# Editing a nanobody against SsrA-binding protein

SsrA-binding protein, or SmpB, partners with tmRNA to rescue stalled bacterial ribosomes. Our target comes from Gammaproteobacteria, and the binder is a 121-residue nanobody.

Target sequence: MSQTKSSTIALNRRARHEFFIEERFEAGLSLLGWEVKSLRAGKCNLTDAYVLLKNNEAWVIGVHIQPLIAASTHVIADPTRTRKLLLRAREIDRLFGEVKQKGHTCIPLAMYWSGGRAKIEIALVKGKQLHDKRDAEKDRDWKREKARVMRNRG

Starting nanobody: QVQLVESGGGSVQAGGSLRLSCAASGVFKLFKDMGWFRQAPGKQREFVAAIRRKSGSTYYADSVKGRFTITRDNAKNTMYLQMDSLKPEDTAVYYCNARLKMSEGISRNYWGQGTQVTVSS

Predicted complex (target, then binder):
Amino acid sequence: MSQTKSSTIALNRRARHEFFIEERFEAGLSLLGWEVKSLRAGKCNLTDAYVLLKNNEAWVIGVHIQPLIAASTHVIADPTRTRKLLLRAREIDRLFGEVKQKGHTCIPLAMYWSGGRAKIEIALVKGKQLHDKRDAEKDRDWKREKARVMRNRG
Amino acid sequence: QVQLVESGGGSVQAGGSLRLSCAASGVFKLFKDMGWFRQAPGKQREFVAAIRRKSGSTYYADSVKGRFTITRDNAKNTMYLQMDSLKPEDTAVYYCNARLKMSEGISRNYWGQGTQVTVSS
């Protein structure tokens, strides 16, 4: 019986405001060397991040890892590059099945150190759209206007 | 954190031109679509132009077709609105918008703070 010991790198505080958390998973990350160094310095933000499921793989989008100032000029560091998640095939199948449901998505909740490696907790979530009428009203107006313009062009 | 910053607004005479820029930070390459809206005093915010990320297809409100051109520069993470043949009725605060679709029924919309365009007769 192993107990998880972790040192938190980043938390996604926005997630609790937007979503009901339904199910959680721990995933590994496919990281570049400069990203590992930046994470050791605590340079990570998850606020705008989400999980993309494509080609039977899981990817985390919008995780911001800030390059260290001492990063070599020979390294092209994209702070928000798409990063592959390392999950079991059964877990990927589970995520694919649930994210197809309307109003459901997958988001990262936290990033942390475990066993000397960076891990990310992701969650299947359901949106809380009923409580933010201003954002829903603006989104509805944009969708209506965009659909009108696209219909008129053919 | 996603931020959209507009620039290029100002005052011009009718028939003149302006070019608006919207610089994006964060997940610029992942927005499904980006666009421009405008709001004149006492009026509702109205759609001006949009561009889809993947196809590059452009869309315009009828009131600006043939006069405005939306473009995108992926290398600079910037969207532009070229506004030609400006009219006094184009006077408004222009807002950059970007939409990130996370899944069916869940989207995030990001808005800039706006840039003023004033067209004198």

The site spans strands carrying the target's F19, Y50 and T105, nearby loops holding D48 and G103, a helix bearing R14 and E18, and a C-terminal helix that includes W142 and M150. Numbering runs sequentially along each chain, without an antibody scheme.

Every structure and effect on binding here comes from computation, not measurement. Each step edits the incumbent, the best design so far, and is compared with it.

## M102A

Does M102A in CDR3 compromise predicted binding? Yes, severely. The binder's methionine rests against the target's Y50, and with alanine there is no reliable pose. A methyl group probably cannot reach far enough to cover this aromatic surface. The starting design remains the incumbent.

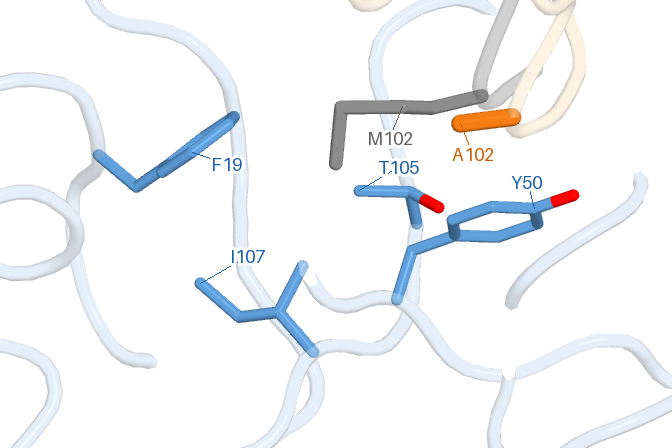
M102A near the target's F19, Y50, T105 and I107, with the old side chain gray, the new one orange and target residues blue. Throughout, dashed lines are the polar contacts of just the one model drawn; the discussion ignores those that don't recur across predictions.

## D33Y

Is the D33Y variant predicted to be a poorer binder? No, about an equivalent one. This CDR1 aspartate forms a salt bridge with the target's K146. Tyrosine instead lies against K146 and W142, while the binder's M102 picks up the target's F19. Packing may make up for the lost charge pair, but D33 stays.

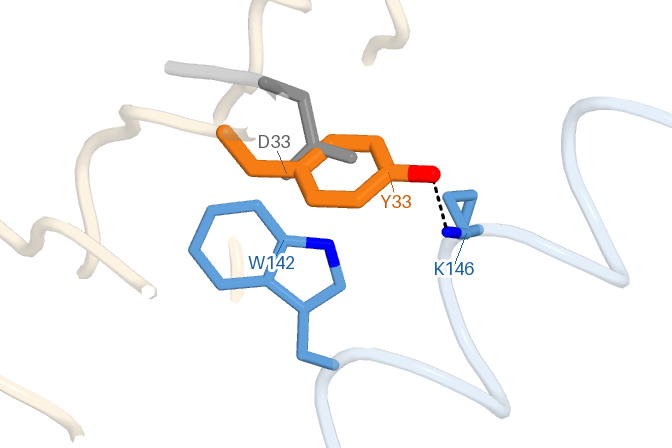
D33Y beside the target's W142 and K146.

## L100Q

What happens to binding with L100Q in CDR3? It is predicted to increase. Leucine leans on the target's Y50, whereas glutamine hydrogen-bonds to the backbone of the target's D48, suggesting that a polar tip suits this spot. Elsewhere, the binder's Q1 meets the target's T47, and its K29 hydrogen-bonds to T82 and the T80 backbone. This variant becomes the incumbent.

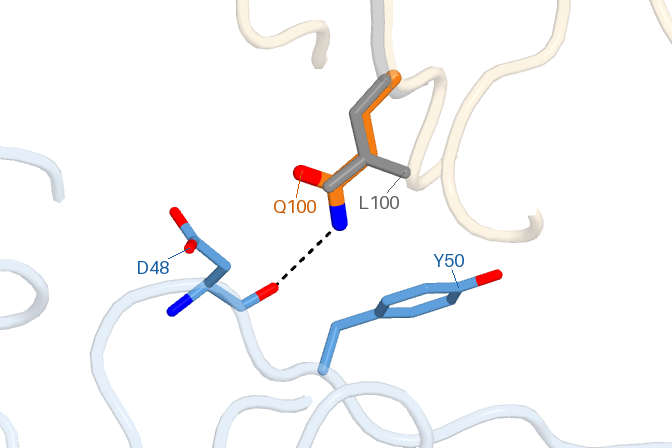
L100Q with the target's D48 and Y50.

## Y59W, R99V, R108P and Y110H

Do Y59W, R99V, R108P and Y110H together gain affinity? No, predicted affinity falls sharply, and no credible pose emerges. In the incumbent, Y59 in CDR2 touches the target's M150 and R153, and R99 in CDR3 touches W142. Further along CDR3, R108 and Y110 engage the target's R14 and D48, with R108 also pairing with E18.

Proline removes that charge pair and constrains the backbone, making it a plausible culprit, but the edits cannot be separated. All are dropped.

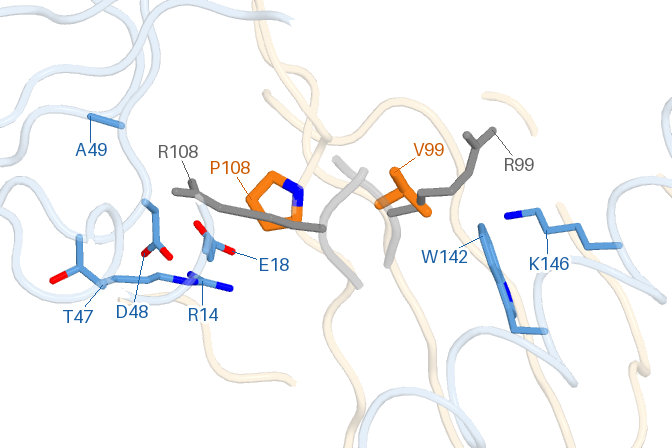
R108P and R99V laid onto the earlier design's pose, near the target's R14, E18, D48, W142 and K146.

## G105S and I106V

Do G105S and I106V in CDR3 compromise binding? No, the prediction improves. Glycine only grazes the target's K102, while serine hydrogen-bonds to the G103 backbone. Valine keeps isoleucine's contacts with the target's F19, G103, H104 and T105.

The binder's M102 adds packing and a backbone hydrogen bond with the target's T105, and its K29 trades T82 for a salt bridge with D78, though V27 and D33 lose some packing. CDR3 may now sit better along the strand, but neither edit can take sole credit. Both carry forward.

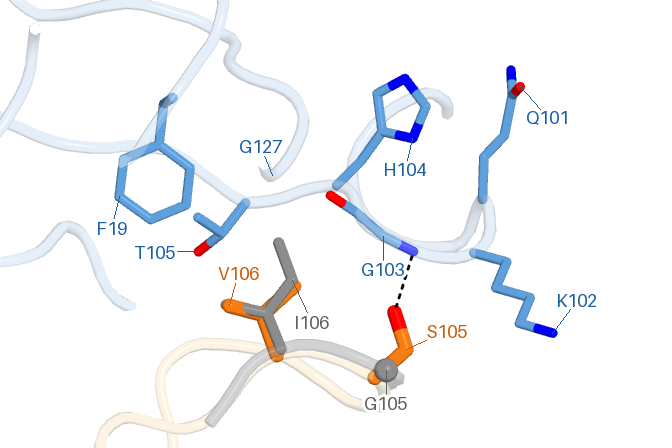
I106V and G105S alongside the target's F19 and K102 through T105.

## S103R

Is the S103R variant a poorer binder? Yes, a far poorer one by prediction, with no dependable pose. This CDR3 serine hydrogen-bonds to the backbone of the target's H104 and nestles against T105. Arginine is probably too bulky for such a close approach, so serine stays.

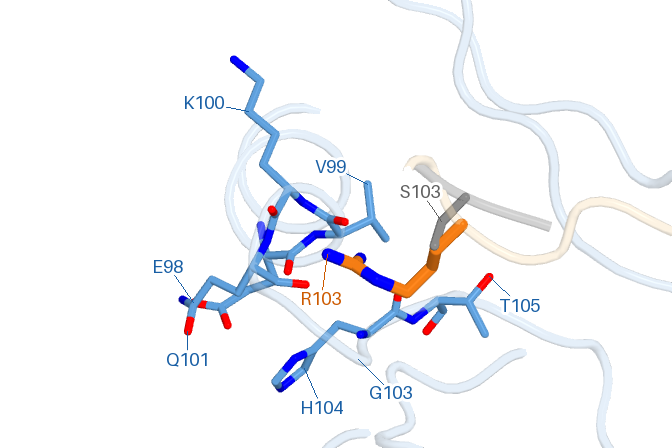
S103R laid onto the earlier design's pose, near the target's V99, G103, H104 and T105.

## Y110V

How does binding respond to Y110V in CDR3? Predicted binding drops steeply, leaving no convincing pose. Tyrosine both packs against and hydrogen-bonds to the target's R14 and D48. Valine is short and has no polar group, so it presumably cannot do either job well. Y110 stays.

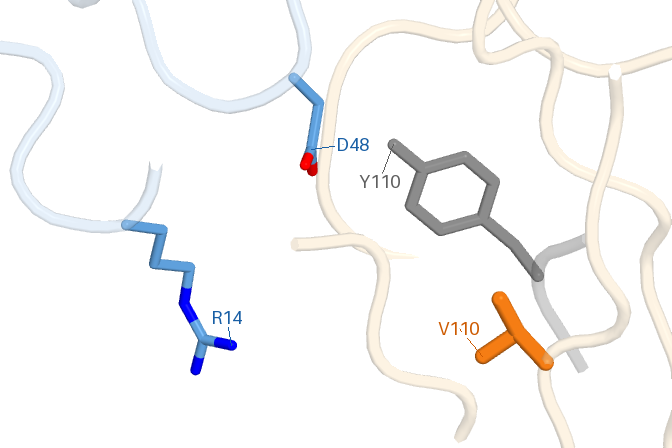
Y110V with the target's R14 and D48.

## K29S

Is K29S in CDR1 a gain-of-affinity edit? No, predicted affinity is essentially unchanged. Lysine pairs with the target's D78, while serine finds no lasting partner. The binder's V27 and L30 also slip away from the target's T80 and G62. These contacts appear dispensable, but the incumbent stands.

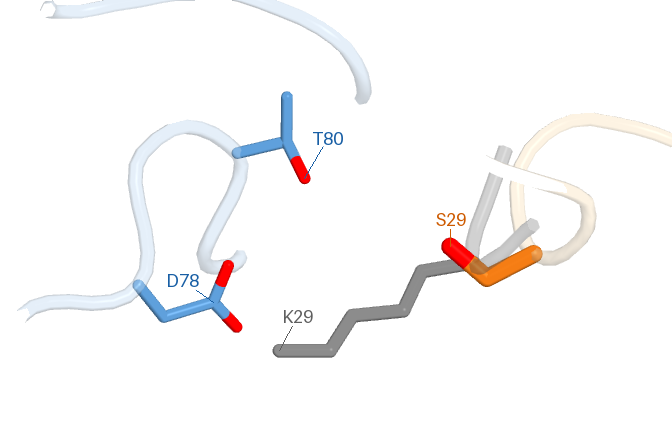
K29S near the target's D78 and T80.

## F28Y and E104P

Do F28Y and E104P compromise predicted binding? No, they roughly match the incumbent. Neither aromatic at CDR1 position 28 holds a contact with the target. In CDR3, glutamate has no steady partner and proline merely brushes the target's V99. The binder's L30 gains contact with the target's D48, but the pair is not adopted here.

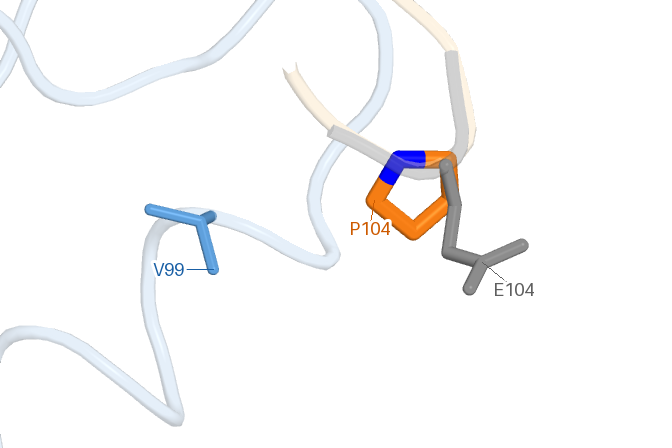
E104P near the target's V99.

## Y59Q and V106L

Is the variant with Y59Q and V106L predicted to be a poorer binder? No, a comparable one. The binder's Y59 lies against the target's V149, M150 and R153, whereas glutamine meets W142. Leucine at 106 keeps the target's F19 and T105 but lets go of G103 and H104, and several CDR1 contacts rearrange. Both positions seem to have some latitude. The incumbent is unchanged.

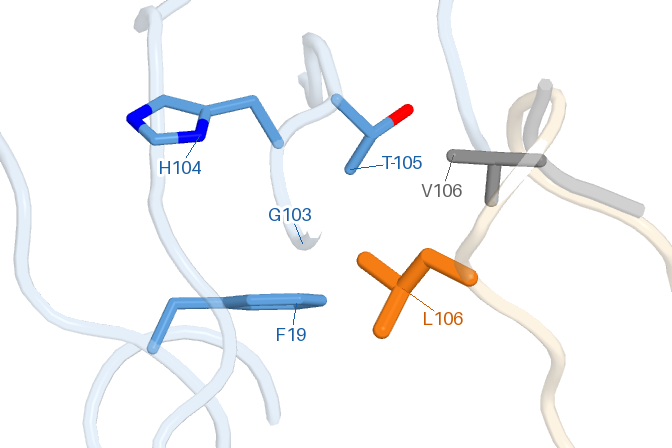
V106L against the target's F19, G103, H104 and T105.

## R108T

What does R108T in CDR3 do to binding? Predicted binding decreases greatly, and no trustworthy pose is found. Arginine forms a salt bridge with the target's E18, hydrogen-bonds to the D48 backbone and lies against R14 despite their shared charge. Threonine lacks the length and charge that this network appears to need. R108 stays.

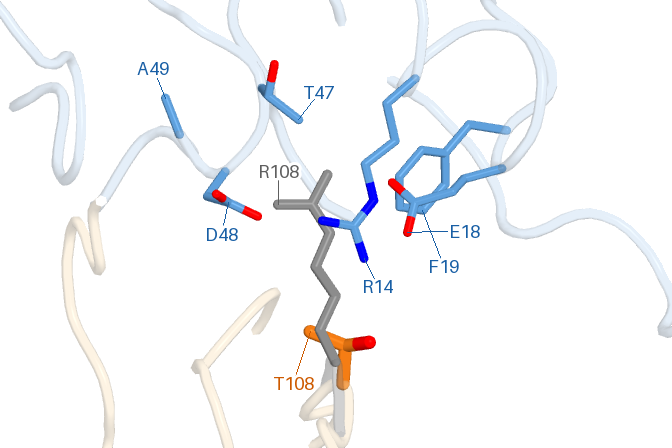
R108T laid onto the earlier design's pose, among the target's R14, E18, F19 and D48.

## V27Y, A98W, S107Q and Y110K

Do V27Y, A98W, S107Q and Y110K raise affinity? No, they greatly reduce predicted affinity. In CDR1, tyrosine only skims the target's T80, where valine packed. In CDR3, position 98 stays out of contact and Q107 just reaches the target's K143.

Lysine at 110 gains a salt bridge with the target's D48, but gives up tyrosine's packing and brings positive charge close to R14. That could explain the loss, though the other edits may contribute. None is kept.

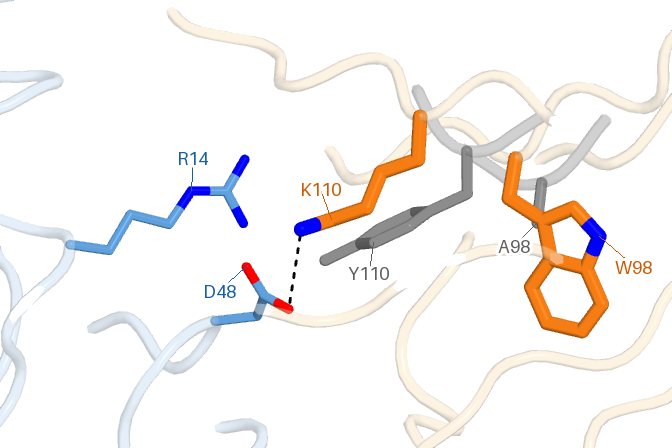
Y110K and A98W, shown with the target's R14 and D48.

## K29R and Y110V

Do K29R and Y110V compromise binding? Yes, heavily in the prediction, which settles on no reliable pose. The edits replace the binder's partner for the target's D78 and its tyrosine against R14 and D48. Y110V does similar damage alone, so we learn only that K29R does not rescue it. Both are discarded.

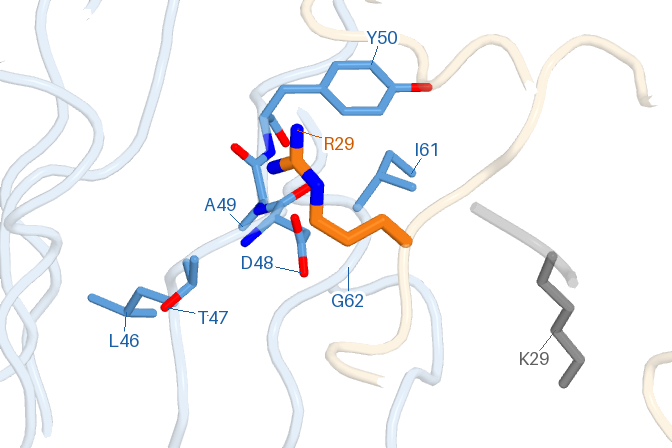
K29R laid onto the earlier design's pose, near the target's D48, Y50, I61 and G62.

## D33Y and Y59L

Is the variant with D33Y and Y59L a poorer binder? No, it is predicted to be about equal. At binder position 33, contact with the target's K146 and M150 gives way to packing on W142. At 59, leucine abandons the target's V149, M150 and R153 and scarcely reaches K146. This helix seems tolerant of different partners. The incumbent holds.

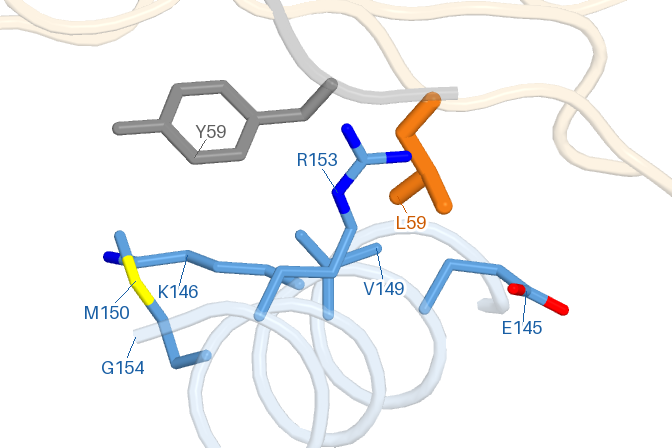
Y59L beside the target's K146, V149, M150 and R153.

## M102L

What happens to binding with M102L in CDR3? Predicted binding stays put. Leucine loses methionine's contact with the target's F19, but still covers Y50 and T105 and keeps the backbone hydrogen bond to T105. Taken with the alanine result, this suggests that hydrophobic bulk is what counts. Methionine stays.

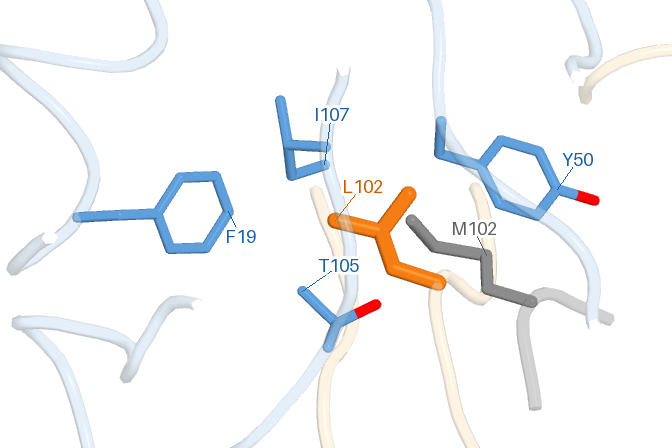
M102L with the target's F19, Y50, T105 and I107.

## F28Y, M34L, S57T and E104P

Do F28Y, M34L, S57T and E104P together gain affinity? Yes, predicted affinity improves. Binder positions 28 and 34 in CDR1 and 57 in CDR2 have no steady target contact before or after, and P104 only brushes the target's V99. The binder's V27 and L30 gain packing on the target's G62 and D48, while K29 leaves D78 and Q100 loses a contact with Y50.

F28Y and E104P were neutral as a pair, so adding M34L and S57T makes the difference, perhaps only in that company. The contacts do not explain why. All these edits are kept.

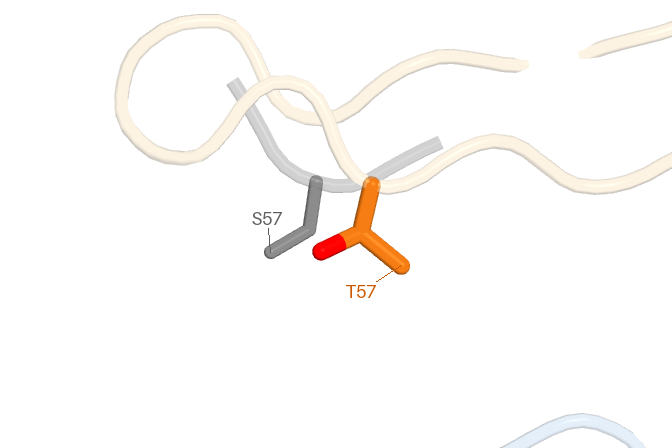
S57T, with no target residue close enough to be drawn.

## The resulting design

The best design overall carries F28Y, M34L, S57T, L100Q, E104P, G105S and I106V. It is predicted to bind far better than the start, with moderate confidence in the modelled interface.

Final nanobody: QVQLVESGGGSVQAGGSLRLSCAASGVYKLFKDLGWFRQAPGKQREFVAAIRRKSGTTYYADSVKGRFTITRDNAKNTMYLQMDSLKPEDTAVYYCNARQKMSPSVSRNYWGQGTQVTVSS

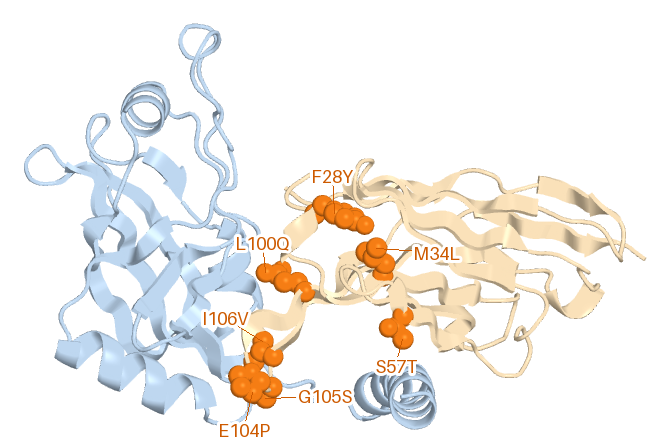
The final complex, with the target pale blue, the binder pale orange and side chains that differ from the start as orange spheres.

## What this target wants

The predictions favor an interface carried by CDR3. The binder's R108 and Y110 provide a long cation for the target's E18 and a hydrogen-bonding aromatic for R14 and D48. Position 102 needs a sizeable hydrophobe, methionine or leucine, against the target's Y50 and T105.

Small polar serines at binder positions 103 and 105 suit the target's backbone at H104 and G103. An aliphatic side chain at 106 covers the target's F19, and glutamine at 100 reaches the D48 backbone. Binder positions 29, 33 and 59 appear more forgiving.

The same predictions argue against shrinking 102 to alanine, crowding 103 with arginine, or replacing R108 or Y110, even when the replacement offers a new salt bridge.